User: The target is a DUF6950 domain-containing protein.

Target sequence: MNRFRIVEATLARELAKPYAYGSADCFMLGCAFVDALTGSSLAGTYRGAYRTLAGAQRALRRRGHTSLVGFFAAELGQEPKGGAEARLGDLVILHLADGAEHVGVCLGARFVTKTERGRSDKGLADTIAAFHLG

Starting binder sequence: SEEVKEILEKIWKLFEELEELKRRSKNPKLRRKISRKIRAMKRILRAFLRDAKDYGFSEDYFLESLRQLYRDFKAIAEAFKREVEEE

Predicted structure:
Amino acid sequence: MNRFRIVEATLARELAKPYAYGSADCFMLGCAFVDALTGSSLAGTYRGAYRTLAGAQRALRRRGHTSLVGFFAAELGQEPKGGAEARLGDLVILHLADGAEHVGVCLGARFVTKTERGRSDKGLADTIAAFHLG
Amino acid sequence: SEEVKEILEKIWKLFEELEELKRRSKNPKLRRKISRKIRAMKRILRAFLRDAKDYGFSEDYFLESLRQLYRDFKAIAEAFKREVEEE
């Protein structure tokens, strides 16, 4: 299956799940894409590790990270690159109006994330980091 | 397709307009910001077109994504126009 079809299938699967911290949130969306494109098991590793936003932040700090950028840089063994360098399927970190970091994925023209209200598509201006998957 | 060609021409015109806007700005900091953004937008367009070819985007996905890219670039260009006008 080519990269476009993997991205399409993974996104459809993850967006079909009702939003839930620790199982179907933006972080788990990112984990699903890392797993799909690199063959890792991040989704399985972190599923159920938290149930709330505060729990997610505590879980991150317990693992020695204060940011999602730092977490994914370490996890993927990559220095972050700018959002303008993102390619289809790359993981992105977004800084949104709520003042928080969110995980998203590059879809070519736009960047998709998952919120309590569903799919949210963002532009280059919202990106603070990108990581190549695959 | 003819719509793809039209959208690409509109995007290229936006880049030309931004280069002109940069030259008219009296603020060196704003000129550098516009310059960096033009380079970023061109990089995005180039990567998008390469991905569409390399990863096999469907025709509908490609066209809709290209339309969205134009809308996003236009919004950025309009924001810079307002910043320069406020000088």
């Amino acid at each position: 299956m080519n990269r476009f079809r993997i991205v399409e299938a993974t996104l459809a699967r993850e967006l079909a799940k009702p939003y839930a911290y620790g199982s179907a949130d933006c972080f788990m969306l990112g984990c699903a894409f890392v797993d799909a494109l690199t063959g890792s098991s991040l989704a399985g590793t972190y599923r159920g590790a938290y149930r709330t936003l505060a729990g997610a932040q505590r879980a991150l700090r317990r693992r020695g990270h204060t940011s999602l950028v730092g977490f994914f840089a370490a996890e993927l063994g990559q220095e972050p690159k700018g959002g303008a360098e993102a390619r289809l399927g790359d993981l992105v970190i977004l800084h949104l109006a709520d003042g928080a970091e969110h995980v998203g994925v590059c879809l070519g023209a736009r960047f998709v994330t998952k919120t309590e209200r569903g799919r949210s598509d963002k532009g280059l201006a919202d990106t603070i980091a990108a990581f190549h998957l695959g | 397709s003819e719509e793809v060609k039209e959208i690409l021409e509109k995007i290229w015109k936006l880049f030309e307009e931004l280069e002109e806007l940069k030259r008219r700005s009296k603020n060196p900091k704003l000129r550098r910001k516009i310059s960096r953004k033009i380079r970023a937008m061109k990089r995005i367009l180039r990567a998008f077109l390469r991905d569409a070819k390399d990863y096999g985007f469907s025709e509908d996905y490609f066209l809709e994504s290209l339309r969205q890219l134009y809308r996003d670039f236009k919004a950025i260009a309009e924001a810079f126009k307002r910043e320069v006008e406020e000088e």

All structures and binding outcomes here are computed, with no experiment behind them.

True or false: D51K would cost the binder some of its binding.

Advisor: True, predicted binding falls sharply. Asp51, on the binder's second helix, forms a salt bridge with target Arg87 and a hydrogen bond to the Leu88 backbone. The mutant has no reliable docked arrangement, plausibly because lysine brings positive charge up against that arginine.

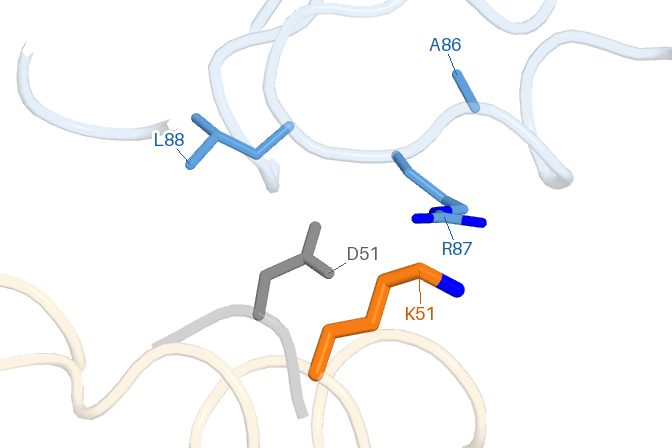
D51K beside target Ala86, Arg87 and Leu88, with the old side chain gray, the new one orange and target residues blue. Each close-up shows one of several predicted models, with close polar atoms joined by dashes; the text follows the consensus of the predictions, so the two can differ.

User: Is S65E expected to keep, gain or lose binding?

Advisor: It is likely to gain a great deal. Ser65, on the third helix, only grazes target Ala109. Glutamate reaches Leu107, hydrogen-bonds to the backbone of Ala109 and Arg110, and forms a salt bridge with Arg110. Its length and charge appear to suit this loop, and the mutant becomes the incumbent.

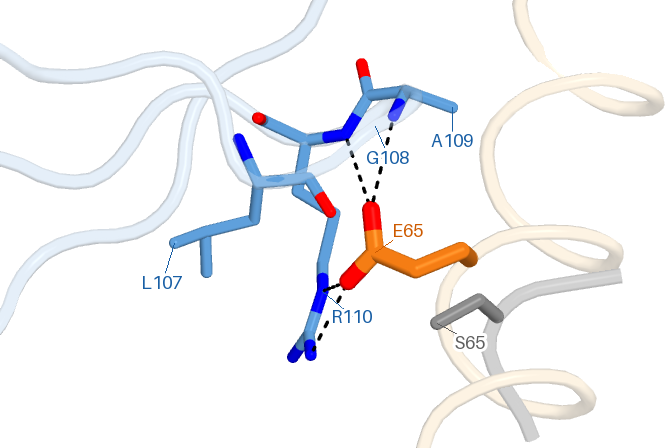
S65E beside target Leu107 through Arg110.

User: Rate E64K as a change to binding.

Advisor: Very harmful, most likely, with no dependable pose predicted. Glu64, on the third helix, hardly contacts target Arg110, so lost contacts explain little. Reversing the charge near that arginine may be the cause.

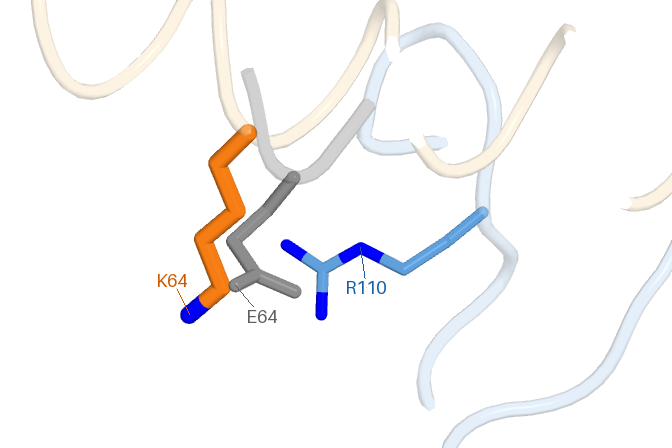
E64K near target Arg110.

User: Where does Q68F land relative to the incumbent?

Advisor: Above it in predicted binding. Gln68, on the third helix, lies against target Ala109 and Arg110. Phenylalanine keeps Arg110 and extends to Lys122 and Gly123, so its broad ring probably covers this surface better. The new incumbent carries S65E+Q68F.

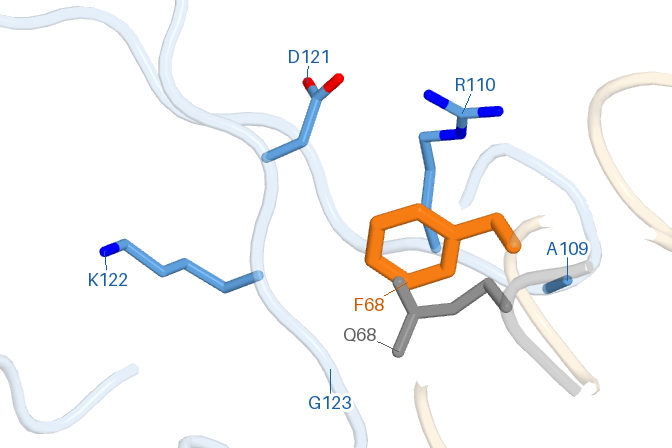
Q68F with target Ala109, Arg110 and Asp121 through Gly123.

User: Imagine the incumbent with only A47V added. How would its affinity compare?

Advisor: Predicted affinity is comparable. Alanine and valine both rest against target Arg87 from the second helix, so the extra bulk seems to add little. The incumbent stays.

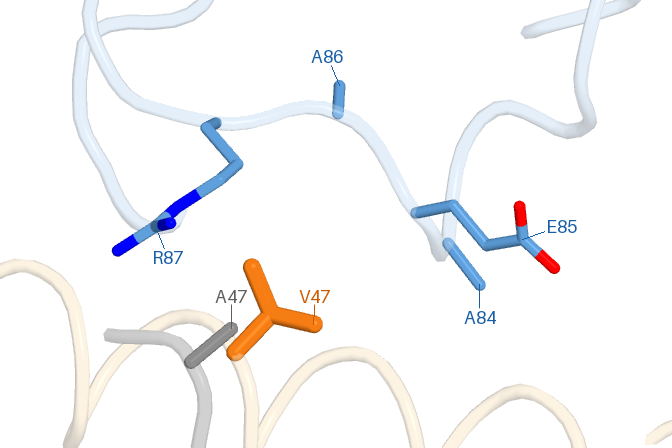
A47V beside target Ala84 through Arg87.

User: True or false: F57V+L69N changes binding very little.

Advisor: True, as modelled. In the binder's loop, Phe57 touches target Phe4 and Leu88, while valine reaches only Phe4. On the third helix, asparagine keeps the contact that Leu69 makes with target Ala109. The pair is tolerated but not carried forward.

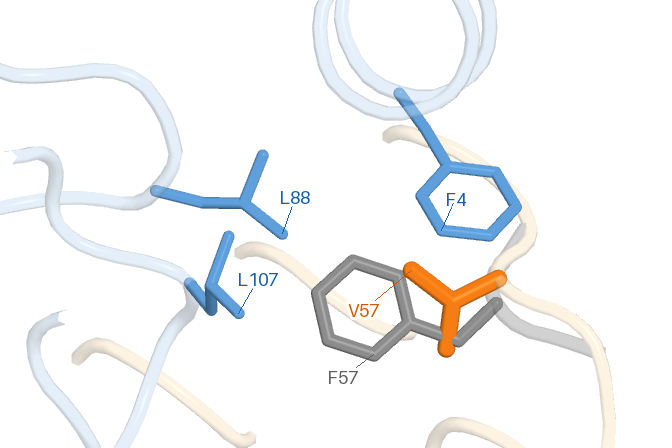
F57V with target Phe4, Leu88 and Leu107.

User: True or false: E65K would cost the binder some binding.

Advisor: True, the predicted loss is large, and no convincing complex emerges. Lysine cannot accept the backbone hydrogen bonds that Glu65 does, and it probably repels target Arg110, the former salt-bridge partner.

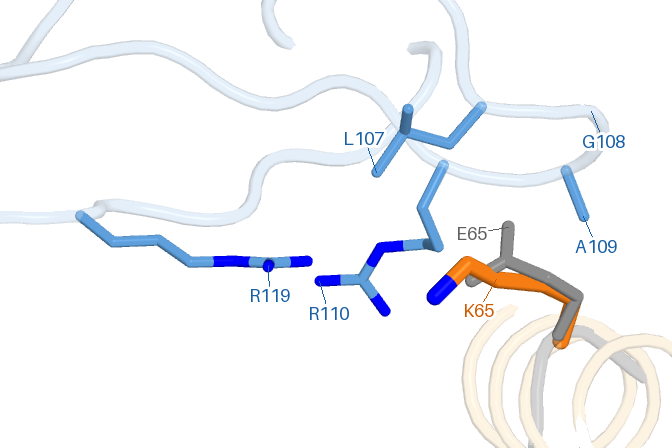
E65K with target Leu107 through Arg110, and Arg119.

User: Should F48Y keep, gain or lose binding?

Advisor: It is likely to keep it. Either ring lies against target Gly108 and Ala109 from the second helix, and the hydroxyl finds no new partner. The incumbent retains Phe48.

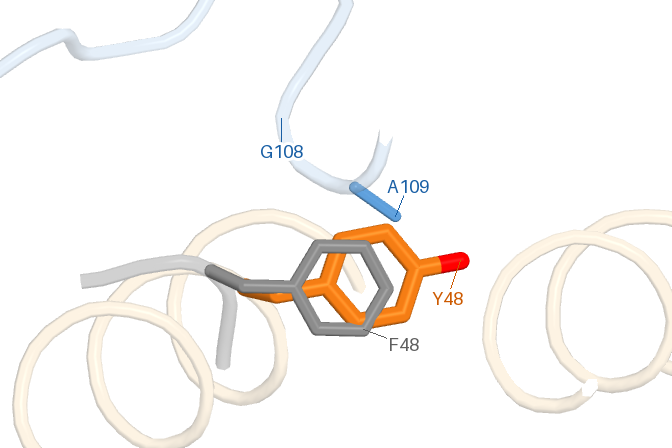
F48Y beside target Gly108 and Ala109.

User: How do you rate S58A+E65R?

Advisor: Very harmful, by prediction. Serine or alanine at binder loop position 58 only brushes target Phe4. Arg65 finds a salt bridge with target Asp121, but approaches the like-charged Arg119 and gives up the bonds Glu65 makes to Ala109 and Arg110. Given E65K, position 65 is the likelier cause, though this pair does not isolate it.

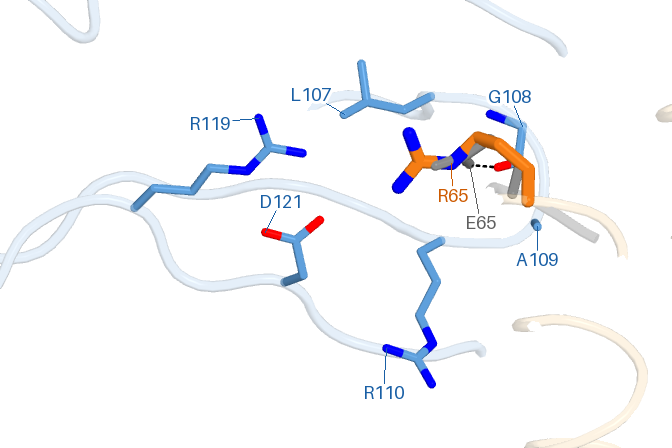
E65R with target Leu107 through Arg110, Arg119 and Asp121.

User: Where does D72V land against the incumbent?

Advisor: Far below it in the predictions. Asp72, on the third helix, sits against target Gly123 and hydrogen-bonds to the Leu124 backbone. Valine's side chain cannot make that bond and holds no lasting contact with the target.

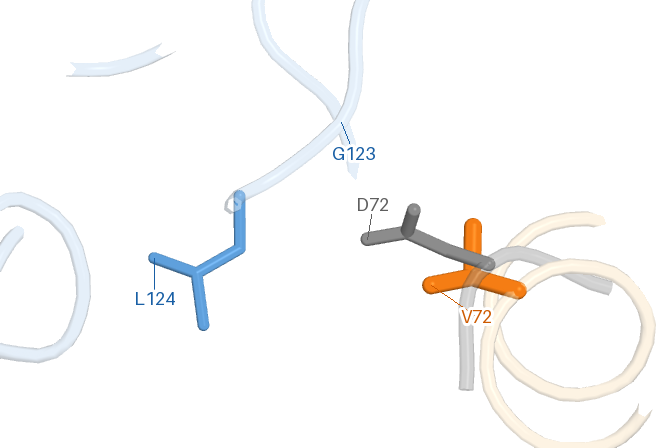
D72V near target Gly123 and Leu124.

User: Suppose the only difference is D72S. How would affinity compare?

Advisor: Predicted affinity is lower, though the drop is smaller than with valine. Serine is polar, but merely skims target Gly123 and Leu124. It is probably too short to replace the hydrogen bond from Asp72, which stays.

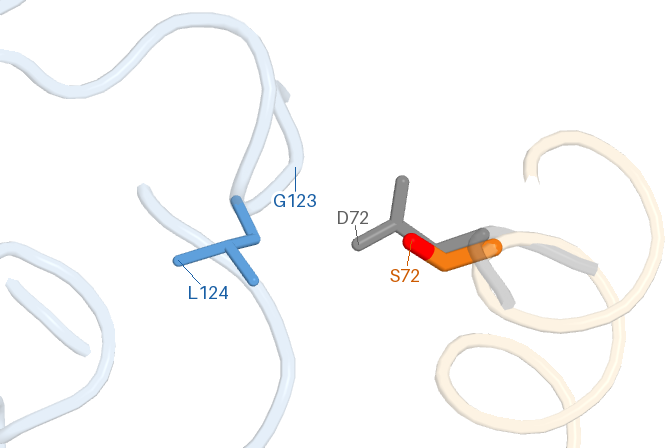
D72S near target Gly123 and Leu124.

User: True or false: I44A+S58P changes binding very little.

Advisor: False, predicted binding improves. On the second helix, Ala44 keeps the contact Ile44 has with target Ala84 but loses Leu124. In the loop, Pro58 settles against target Phe4, which serine only brushes. Binder Asp54 also gains a salt bridge with target Arg87. Proline may stiffen the loop, but neither mutation can be credited alone. Both join the incumbent.

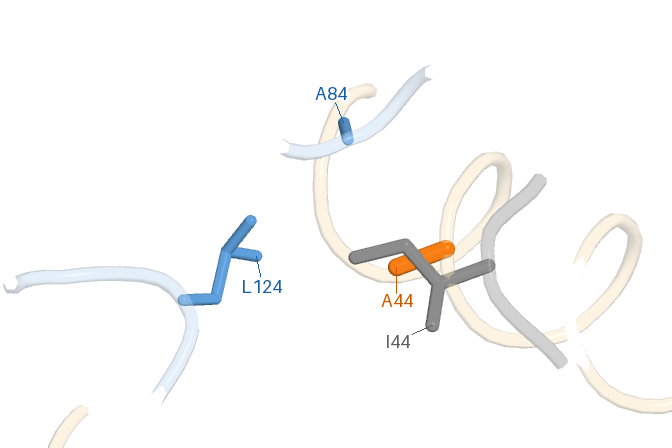
I44A with target Ala84 and Leu124.

User: True or false: F57L would cost the binder some binding.

Advisor: False, binding is predicted to hold. Like valine earlier, leucine keeps target Phe4 and loses Leu88, suggesting that a smaller hydrophobic residue suffices here. The incumbent keeps Phe57.

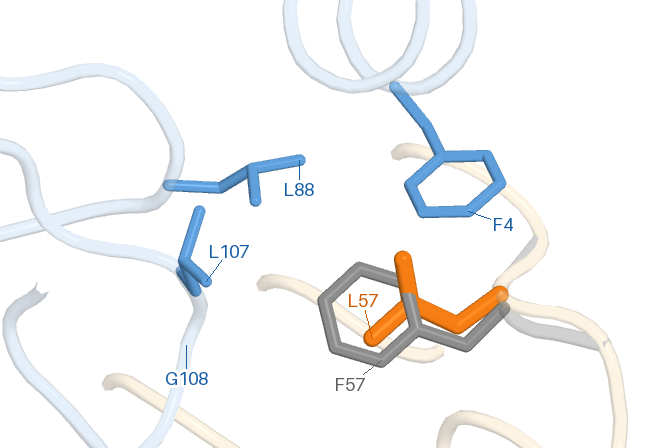
F57L with target Phe4, Leu88, Leu107 and Gly108.

User: Would R43I+L69M keep, gain or lose binding?

Advisor: It is likely to keep it. On the second helix, Ile43 trades the salt bridge between Arg43 and target Glu85 for nonpolar contact with Ala84 and Glu85. Met69 touches target Ala109 just as leucine does. Neither is adopted.

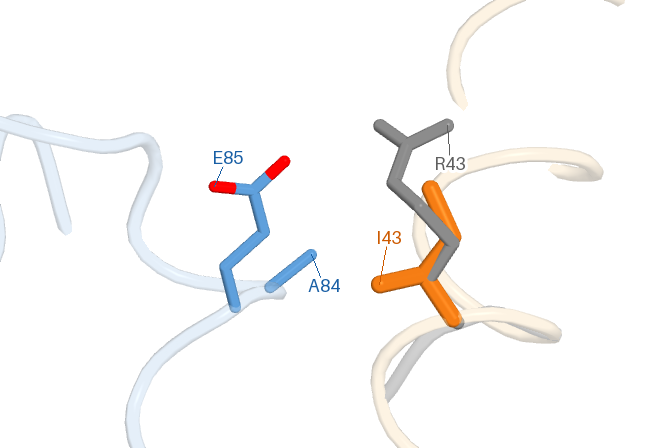
R43I beside target Ala84 and Glu85.

User: Rate A44L for its effect on binding.

Advisor: Neutral, most likely. Leucine reaches target Phe111 and Leu124 in place of Ala84, while the salt bridge from binder Asp54 to target Arg87 disappears. These shifts may cancel, so a small residue does not seem essential here. Ala44 stays.

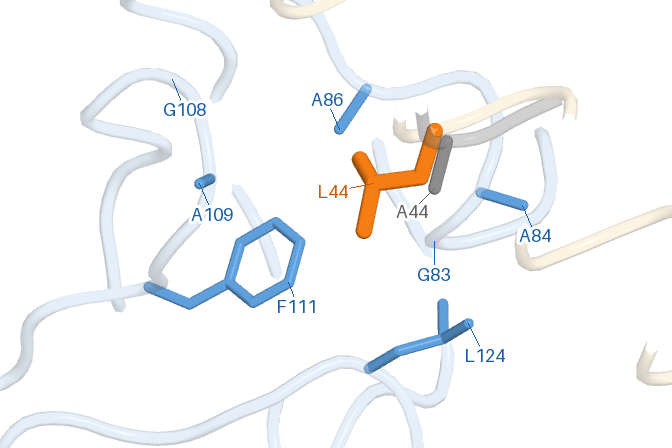
A44L among target Gly83, Ala84, Ala86, Gly108, Ala109, Phe111 and Leu124.

User: Where does F68I land relative to the incumbent?

Advisor: Far below it, as computed. Isoleucine keeps target Arg110 but, like the original glutamine, misses Lys122 and Gly123. Hydrophobicity alone seems insufficient without the reach and flat face of the ring.

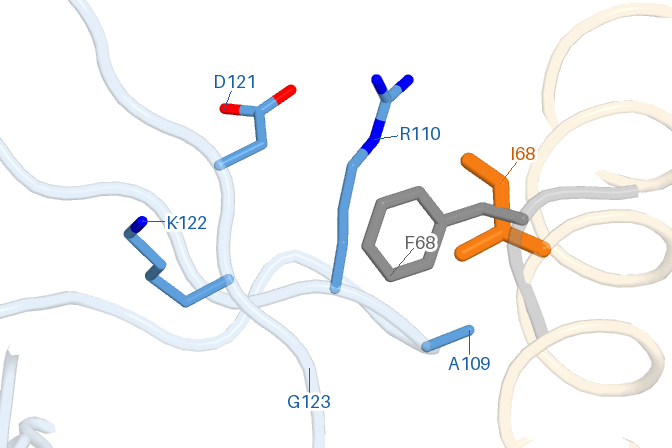
F68I with target Ala109, Arg110 and Asp121 through Gly123.

User: Imagine A47V on the present incumbent. How would affinity compare?

Advisor: Again it is predicted to be roughly unchanged. Ala47 now only skims target Ala84, Ala86 and Arg87. Valine makes firmer contact with Glu85 and Arg87, but with no evident benefit, so alanine remains.

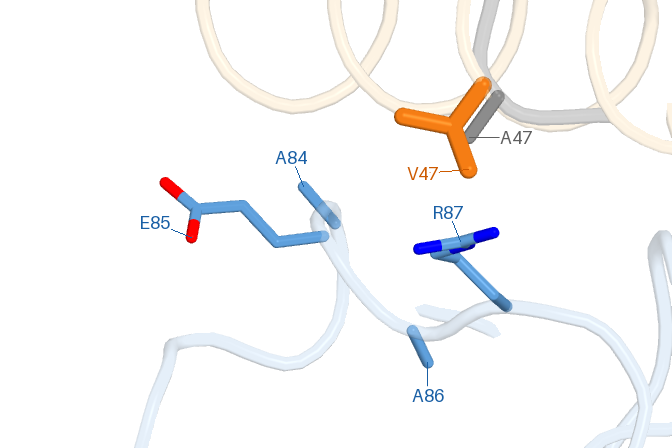
A47V with target Ala84, Glu85, Ala86 and Arg87.

User: True or false: R43I alone changes binding very little.

Advisor: True, in the predictions. Isoleucine again lies against target Ala84 and Glu85, so the salt bridge from Arg43 appears replaceable. The incumbent stands.

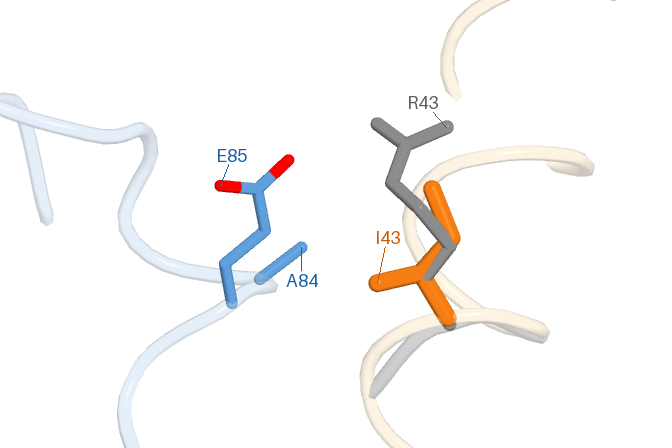
R43I with target Ala84 and Glu85.

User: Which design is best overall, and what does this target want from a binder?

Advisor: The best carries I44A+S58P+S65E+Q68F. It has a confidently modelled interface and is predicted to bind far better than the starting design.

Final binder sequence: SEEVKEILEKIWKLFEELEELKRRSKNPKLRRKISRKIRAMKRALRAFLRDAKDYGFPEDYFLEELRFLYRDFKAIAEAFKREVEEE

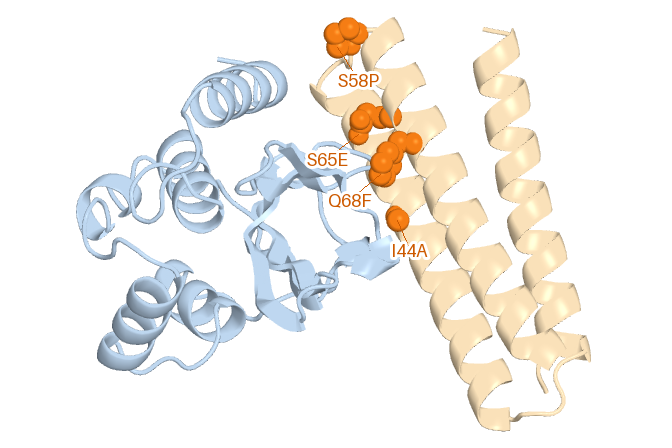
The final complex, with the target pale blue, the binder pale orange and side chains that differ from the start as orange spheres.

The predictions favor acidic binder residues that meet the target's arginines and exposed backbone: Asp51 at Arg87 and Leu88, Glu65 at Ala109 and Arg110, and Asp72 at Leu124. They also favor keeping Glu64 near Arg110, and an aromatic ring at 68 that spans Arg110, Lys122 and Gly123.

Binder Tyr55, Phe57, Pro58 and Tyr61 cover the target patch around Phe4 and Leu88, with Pro58 supported only in combination with Ala44. Either phenylalanine or tyrosine suits position 48, and positions 43, 44, 47, 57 and 69 tolerate the replacements tried. The changes to avoid, by prediction, are positive charge at 51, 64 or 65, a branched aliphatic residue in place of the ring at 68, and side chains at 72 that cannot hydrogen-bond to the target's backbone.